# Mutating a nanobody against a bacterial DUF2283 domain-containing protein

Target sequence: MRAKYYQEDDLLVIELVKKAYVEAEKIGSFIVHYDKNKQPVLVEILNASKLLKETSKALPTNLRQSIFSAT

Starting nanobody sequence: DVQLVESGGGLVQAGGSLGLSCAASGTTSSTNTMGWYRQAPGKQREMVATSTSGGSTIYADSAKGRFTISRDNAKNTVYLQMNSLKPEDTAVYYCNYMFYDSNLRFYRYWGQGTQVTVSS

Computed backbone of the complex, before any changes:
Amino acid sequence: MRAKYYQEDDLLVIELVKKAYVEAEKIGSFIVHYDKNKQPVLVEILNASKLLKETSKALPTNLRQSIFSAT
Amino acid sequence: DVQLVESGGGLVQAGGSLGLSCAASGTTSSTNTMGWYRQAPGKQREMVATSTSGGSTIYADSAKGRFTISRDNAKNTVYLQMNSLKPEDTAVYYCNYMFYDSNLRFYRYWGQGTQVTVSS
């Protein structure tokens, strides 16, 4: 699983598996791409910086510090 | 490499309509996603609408019901029909081309942009 952030449009791309995709679906701020067998292969996260900020608040303080203190 | 040529931008009054087109050329793929993004001054570039080669269409909430994306796969061309335009739709509109290659590497290409200005 690989992830890449694109600053110009605040997009986080997550490769779930290394497969080609043929279809896509938007679920909230997520665009899920599927292969020909309806298996999810790639997720685009729109407005990713907001999502990461909000989800980090749900973490216990020690875990959040451990994750975001390590580069 | 993929080259993208946008056209159709311009000045239009609020409530009006405008059609954009974008042709892709170069090392294109039959399996791809093309779409339209926009960037207003001082703001992040944001998705407006995308269309996969398999026929899926996706719209930002701000575009739903007003904009229609379509494509001609034979011409590698994507279109955006924009209706009921508002001043807040004023932005540079960028064509986007995305695909996975045979080595499963993900590529994103951008056009140079076309200005859309909606006056009140």

The site spans the target's strands and adjoining loops. It includes an acidic stretch from Glu8 to Asp10, nonpolar residues such as Val13, Ile31 and Leu42, and a loop carrying Lys18 and Tyr21. The nanobody meets it with framework residues and complementarity-determining regions (CDRs). Numbering is sequential along each chain, and every mutation is in the nanobody.

All structures and binding effects here are computed estimates that await experimental testing.

## Proline in place of Phe106

Problem: Phe106, in CDR3, rests against target Val13 and Leu42. Determine whether the proline variant retains, exceeds, or falls short of the starting design's predicted binding.

Solution: It is predicted to fall short, and the starting design remains the current lead. No reliable binding geometry emerges. Proline probably gives up nonpolar contact while constraining the backbone.

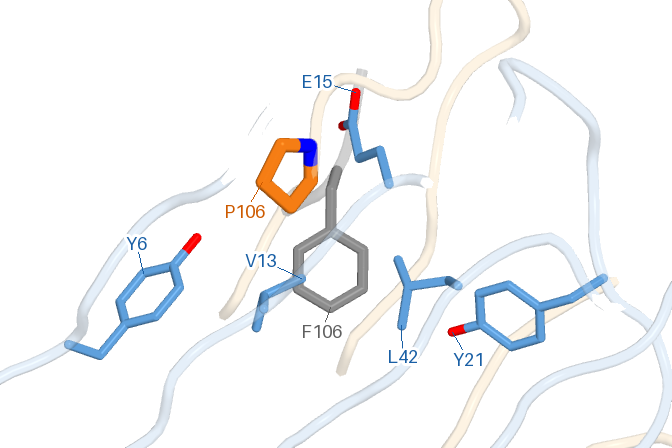
Proline in place of Phe106, overlaid on the earlier pose near target Val13 and Leu42, with the old side chain gray, the new one orange and target residues blue. The close-ups each come from a single predicted structure, whose polar contacts are dashed; the text counts only contacts that most of the models share.

## Leucine in place of Tyr100, serine in place of Asn103

Problem: In CDR3, Tyr100 hydrogen-bonds to target Glu15 and touches Tyr21 and Leu42, while Asn103 has no consistent partner. Would this variant be expected to bind less well than the current lead?

Solution: No; better binding is predicted, and both mutations carry forward. Leu100 touches only target Tyr21, and Ser103 grazes Lys18. These sparser contacts do not explain the gain, and neither mutation can be credited alone.

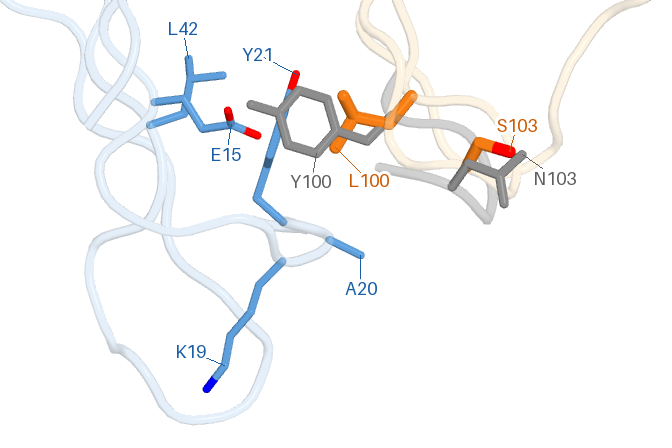
Leucine in place of Tyr100 and serine in place of Asn103, with target Glu15, Tyr21 and Leu42.

## Aspartate in place of Ser103, leucine in place of Arg108

Problem: Ser103 grazes target Lys18, while Arg108, also in CDR3, lies against target Tyr6 and forms a salt bridge with Asp9. In what direction, if any, would these mutations move predicted binding?

Solution: Sharply downward, by prediction, so neither is kept. The variant cannot be placed with confidence. Losing the salt bridge is a plausible cause, though the aspartate may contribute.

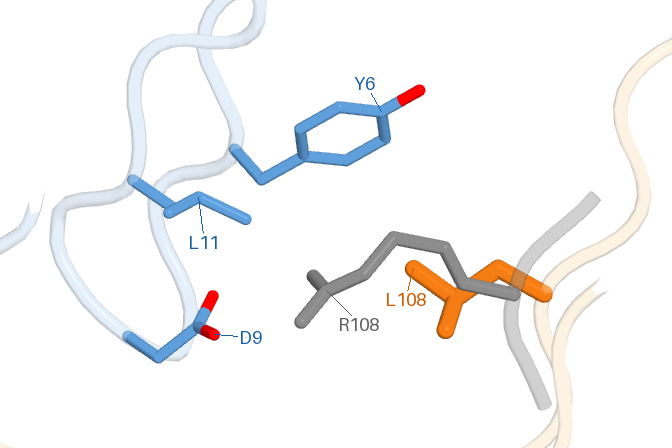
Leucine in place of Arg108, overlaid on the earlier pose near target Tyr6, Asp9 and Leu11.

## Valine in place of Leu100

Problem: Leu100 leans on target Tyr21. Determine whether the valine variant retains, exceeds, or falls short of the current lead's computed binding.

Solution: It is predicted to fall short, so leucine stays. Valine still touches target Tyr21, while framework contacts around target Glu8 and Asp9 rearrange. The shorter, beta-branched side chain may fit the ring less snugly.

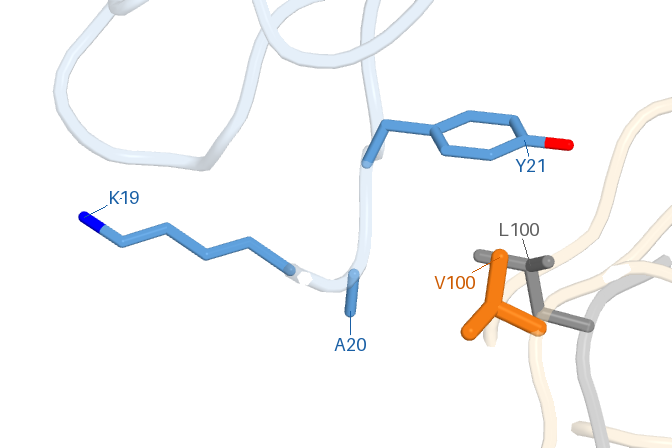
Valine in place of Leu100, with target Lys19, Ala20 and Tyr21.

## Valine in place of Ile58

Problem: Ile58, in CDR2, sits against target Ala24, Glu25, Lys26 and Ile31. Would the valine variant be expected to bind less well than the current lead?

Solution: No; far better binding is predicted, and this becomes the current lead. Val58 keeps the same partners, while in CDR1 Thr31 gains contact with target Ala20 and Thr33 gains hydrogen bonding to Tyr21. Removing a methyl group may let the nanobody settle more closely.

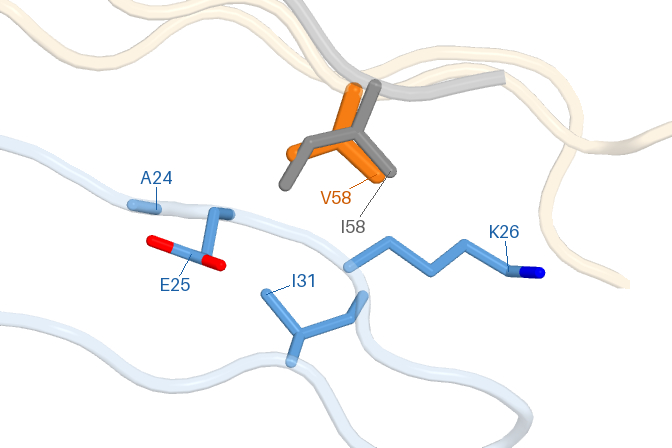
Valine in place of Ile58, with target Ala24, Glu25, Lys26 and Ile31.

## Phenylalanine in place of Leu104, aspartate in place of Arg105

Problem: In CDR3, Leu104 contacts target Lys18 and Lys19, and Arg105 just brushes Lys18. In what direction, if any, would these mutations move modelled binding?

Solution: Upward, by prediction, and both join the current lead. Phe104 additionally reaches target Ala20. Asp105 forms salt bridges with target Arg2 and Lys18, though it lies near the similarly charged Glu15. Better charge pairing and broader packing could both help, but their shares are unknown.

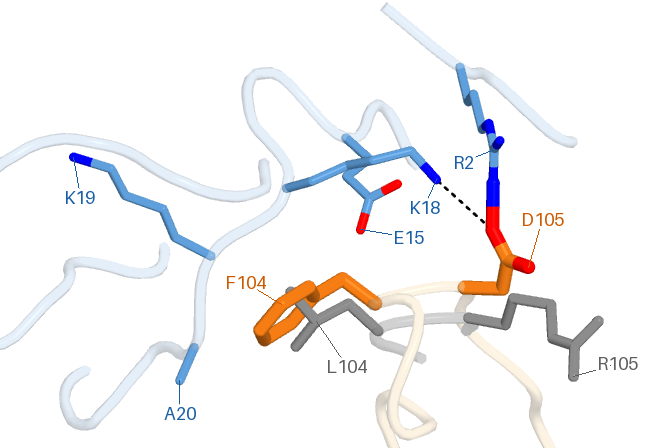
Phenylalanine in place of Leu104 and aspartate in place of Arg105, with target Arg2, Glu15, Lys18, Lys19 and Ala20.

## Glycine in place of Ser103

Problem: Ser103 makes only glancing contact with target Lys18. Determine whether the glycine variant retains, exceeds, or falls short of the current lead's modelled binding.

Solution: Its predicted binding falls far short, so serine stays. Glycine still grazes Lys18, but binder Leu100 loses target Tyr21 and some framework contacts disappear. Added flexibility may unsettle CDR3, which suggests that a residue can matter with little direct contact.

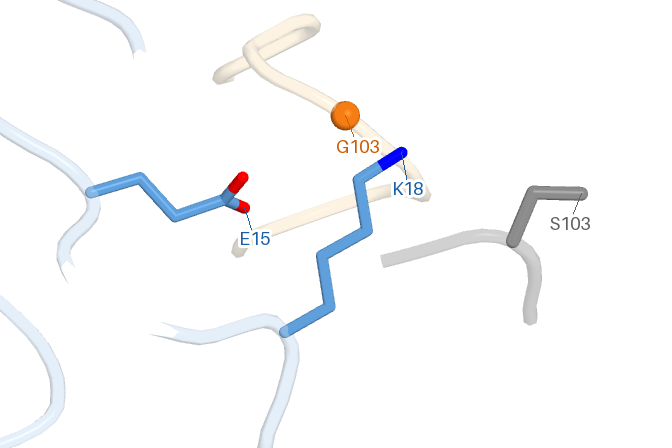
Glycine in place of Ser103 near target Glu15 and Lys18, with the earlier binder overlaid on the new pose.

## Tryptophan in place of Arg108

Problem: Arg108 touches target Tyr6 and pairs with Asp9. Would the tryptophan variant be expected to bind less well than the current lead?

Solution: Yes, much weaker binding is predicted, and arginine stays. Trp108 hydrogen-bonds to target Asp9 and contacts Leu11 instead of Tyr6. A neutral ring apparently cannot replace the positive charge here, even though binder Arg45 gains a salt bridge to Asp9.

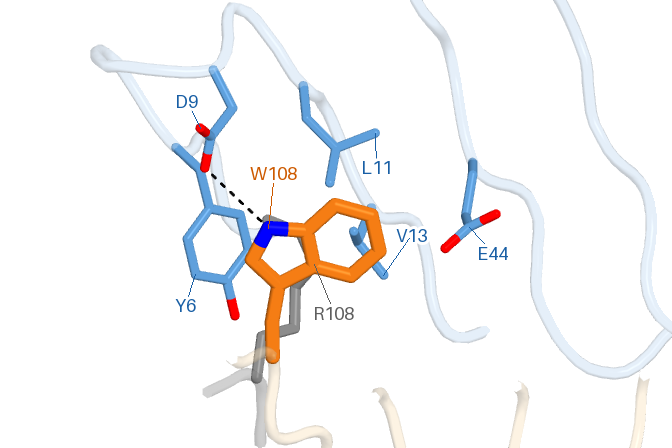
Tryptophan in place of Arg108, with target Tyr6, Asp9 and Leu11.

## Valine in place of Phe106, glutamine in place of Arg108

Problem: Phe106 now covers target Lys4, Tyr6, Val13, Glu15 and Leu42, while Arg108 engages Tyr6 and Asp9. In what direction, if any, would these mutations move predicted binding?

Solution: Steeply downward in the model, so both are dropped. Val106 scarcely reaches the surface, and Gln108 keeps target Tyr6 but lacks the salt bridge. Either loss could account for the decline.

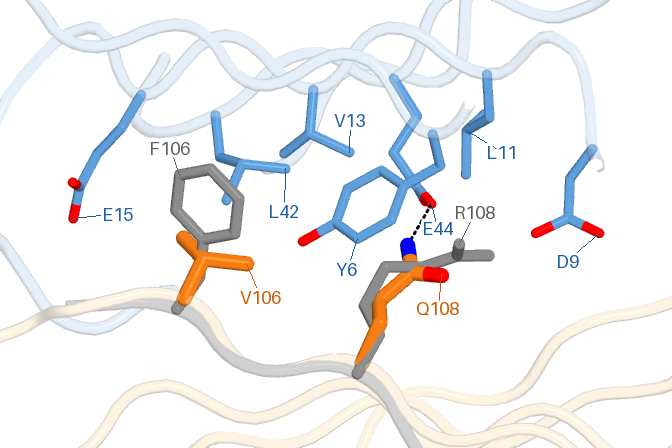
Valine in place of Phe106 and glutamine in place of Arg108, with target Tyr6, Asp9, Val13 and Leu42.

## Aspartate in place of Leu100

Problem: Leu100 rests on target Tyr21. Determine whether the aspartate variant retains, exceeds, or falls short of the current lead's predicted binding.

Solution: It is computed to fall far short and is discarded. Asp100 still touches Tyr21 and adds a backbone hydrogen bond to it, but binder Thr31 and Thr33 lose contacts with that tyrosine. Partly burying a charge beside the ring is probably costly.

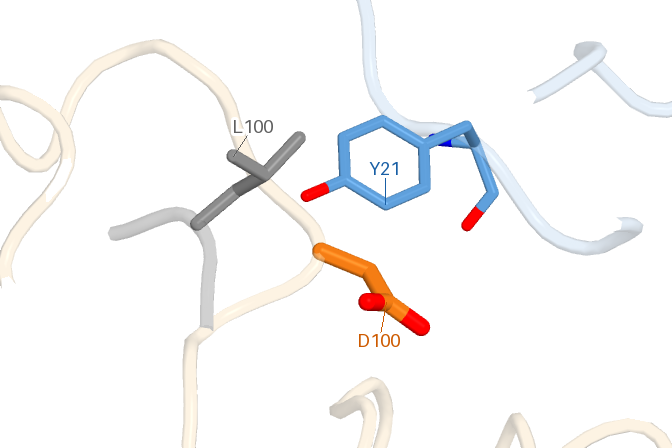
Aspartate in place of Leu100 near target Tyr21, with the earlier binder overlaid on the new pose.

## Threonine in place of Ser103, tryptophan in place of Phe104

Problem: Ser103 brushes target Lys18, and Phe104 lies along Lys18, Lys19 and Ala20. Would this variant be expected to bind less well than the current lead?

Solution: Yes, weaker binding is predicted, and the lead stands. Thr103 grazes target Arg2, while Trp104 keeps the lysines but loses Ala20. The larger ring may fit this loop less well, although its effect is not isolated.

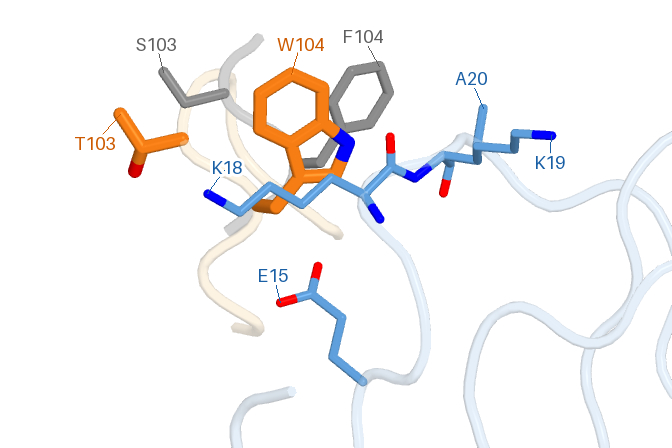
Threonine in place of Ser103 and tryptophan in place of Phe104, with target Lys18, Lys19 and Ala20.

## Isoleucine in place of Ser56, tryptophan in place of Ser103

Problem: Ser56, in CDR2, touches target Glu23 and hydrogen-bonds to the Ala24 backbone, while Ser103 skims Lys18. In what direction, if any, would these mutations move computed binding?

Solution: Far downward, by prediction, so both serines stay. No dependable complex is modelled. Isoleucine lacks serine's hydrogen-bonding hydroxyl, and either bulky replacement might crowd the interface.

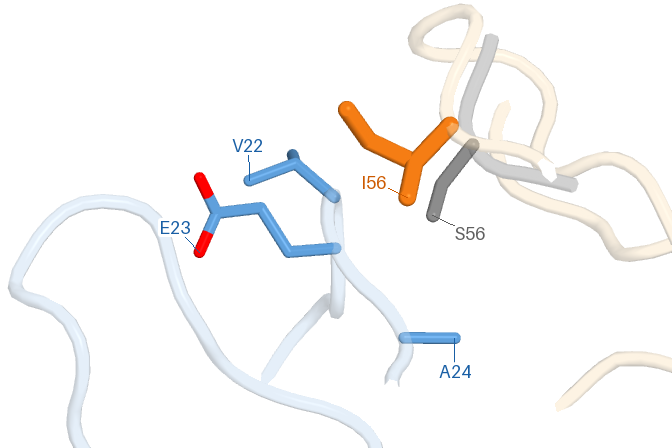
Isoleucine in place of Ser56, with target Val22, Glu23 and Ala24.

## Valine in place of Ser56, glutamine in place of Met98

Problem: Ser56 meets target Glu23 and the Ala24 backbone, while Met98, in CDR3, nestles against Tyr21 and His33. Determine whether this variant retains, exceeds, or falls short of the current lead's modelled binding.

Solution: It is predicted to fall far short, leaving the lead unchanged. Val56 touches target Ala24 without the hydrogen bond, and Gln98 trades its packing for a hydrogen bond to target Glu44. CDR1 also loses contacts. Either change in polarity may be a mismatch.

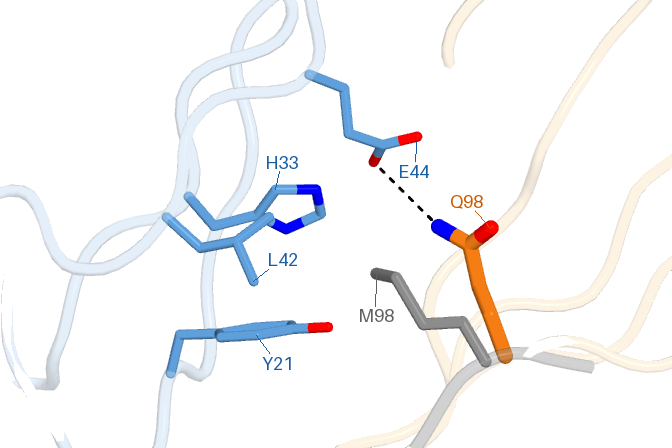
Glutamine in place of Met98, with target Tyr21, His33 and Glu44.

## Phenylalanine in place of Arg108

Problem: Arg108 lies against target Tyr6 and bridges to Asp9. Would the phenylalanine variant be expected to bind less well than the current lead?

Solution: Yes, far weaker binding is predicted, and arginine remains. The modelled arrangement is too uncertain to assign contacts. As with tryptophan, the missing charge is a likely cause.

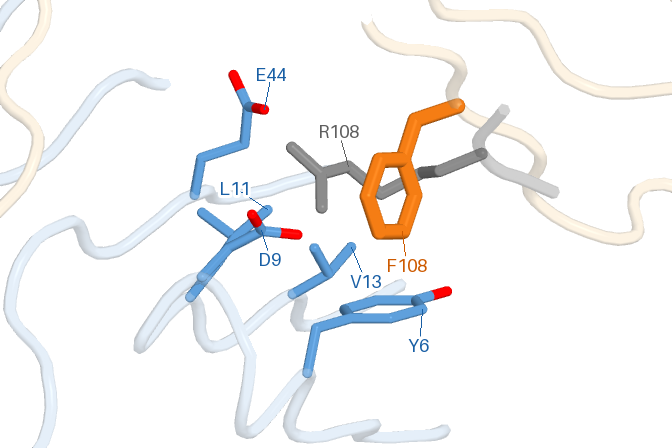
Phenylalanine in place of Arg108, with target Tyr6, Asp9 and Leu11.

## Phenylalanine in place of Thr33, valine in place of Thr52

Problem: Thr33 hydrogen-bonds to target Tyr21. Thr52, in CDR2, touches target Tyr21 and Glu23 and hydrogen-bonds to the Val22 backbone. In what direction, if any, would these mutations move modelled binding?

Solution: Strongly downward in the prediction, so neither is adopted. No trustworthy placement results. Both mutations remove hydroxyl groups, which probably costs hydrogen bonds, and phenylalanine may also be too large.

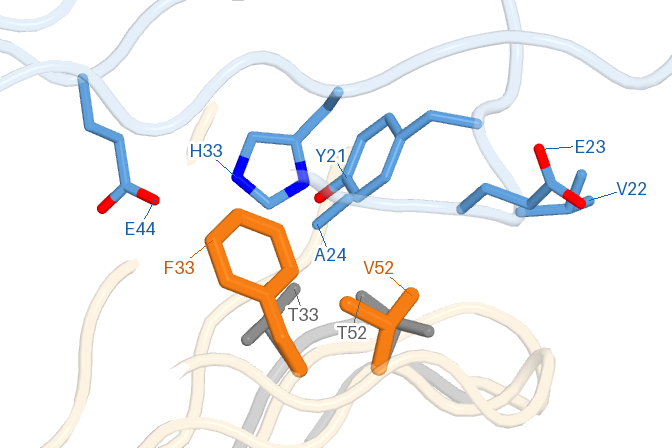
Phenylalanine in place of Thr33 and valine in place of Thr52, with target Tyr21, Val22 and Glu23.

## Threonine in place of Ser103, leucine in place of Phe106

Problem: Ser103 grazes target Lys18, and Phe106 spans Lys4, Tyr6, Val13, Glu15 and Leu42. Determine whether this variant retains, exceeds, or falls short of the current lead's computed binding.

Solution: It retains about the same predicted binding, and the lead is not replaced. Thr103 still grazes target Lys18, and Leu106 keeps Tyr6 and Val13. Leucine may preserve enough nonpolar contact, and threonine may be a passable substitute for serine.

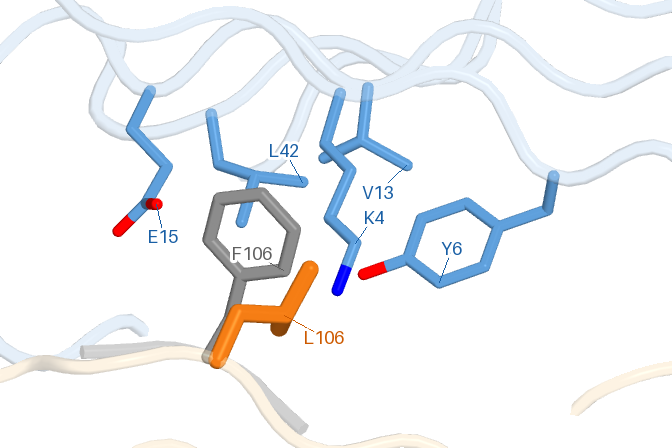
Leucine in place of Phe106, with target Lys4, Tyr6, Val13, Glu15 and Leu42.

## Tryptophan in place of Tyr59, methionine in place of Arg108

Problem: Tyr59, in CDR2, hardly reaches target Lys26, while Arg108 engages Tyr6 and Asp9. Would this variant be expected to bind less well than the current lead?

Solution: Yes, weaker binding is predicted, so neither mutation is kept. Trp59 remains peripheral, and Met108 contacts target Tyr6 and Leu11 without a salt bridge. That packing, or a new bridge from binder Arg45 to target Asp9, may partly offset the lost charge.

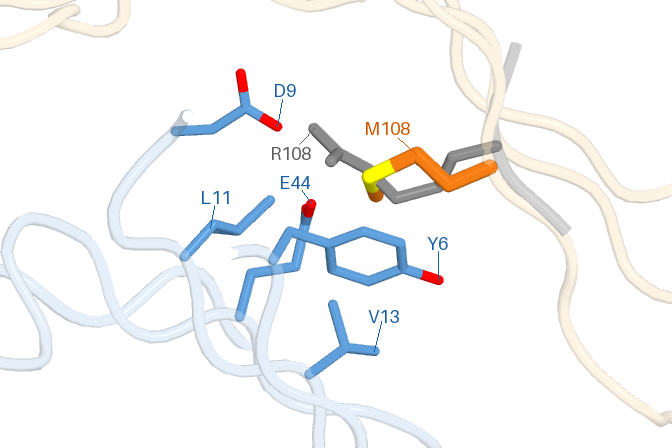
Methionine in place of Arg108, with target Tyr6, Asp9 and Leu11.

## Phenylalanine in place of Asn32, tryptophan in place of Thr52

Problem: Asn32, in CDR1, brushes target Tyr21, while Thr52 meets Tyr21, Glu23 and the Val22 backbone. In what direction, if any, would these mutations move computed binding?

Solution: Far downward, by prediction, and both are dropped. Phe32 finds no stable partner. Trp52 spreads over target Tyr21, Ala24 and Ile31 and hydrogen-bonds to His33, but the Val22 bond disappears, as does binder Thr33's bond to Tyr21. Added bulk may displace these polar contacts.

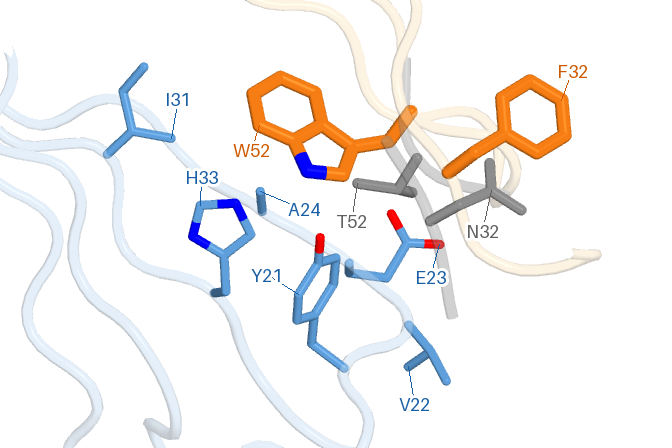
Phenylalanine in place of Asn32 and tryptophan in place of Thr52, with target Tyr21, Val22, Ile31 and His33.

## The resulting design

The best design has valine in place of Ile58, leucine in place of Tyr100, serine in place of Asn103, phenylalanine in place of Leu104 and aspartate in place of Arg105. It is predicted to bind far better than the start, with a confidently modelled interface.

Final sequence: DVQLVESGGGLVQAGGSLGLSCAASGTTSSTNTMGWYRQAPGKQREMVATSTSGGSTVYADSAKGRFTISRDNAKNTVYLQMNSLKPEDTAVYYCNYMFLDSSFDFYRYWGQGTQVTVSS

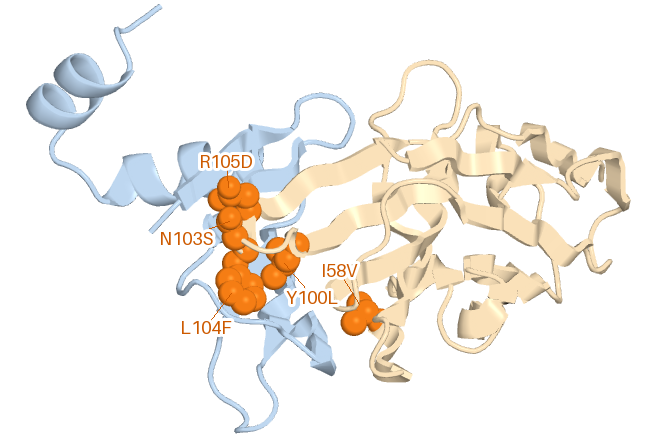
The final complex, with the target pale blue, the nanobody pale orange and the mutated side chains as orange spheres.

## What this target wants from a binder

In CDR3, the predictions favor complementary charges: Arg108 facing target Asp9, and Asp105 facing target Arg2 and Lys18, though Asp105 was tested only alongside Phe104. They also favor nonpolar side chains of suitable size, with Met98 and Leu100 on target Tyr21, Phe104 along the Lys18 loop, and phenylalanine or leucine at 106 over target Tyr6 and Val13.

Elsewhere they favor compact residues: valine at 58, serine or perhaps threonine at 103, and hydroxyl groups at 33, 52 and 56 to bond with target Tyr21 and the nearby backbone. Support for those hydroxyls comes only from paired mutations. Framework Tyr37, Gln44, Arg45 and Trp110 also meet the target's acidic stretch but were never varied.

The predictions argue against neutralizing Arg108, shortening or charging Leu100, placing glycine at 103 or proline at 106, and replacing the small polar residues with bulky nonpolar ones.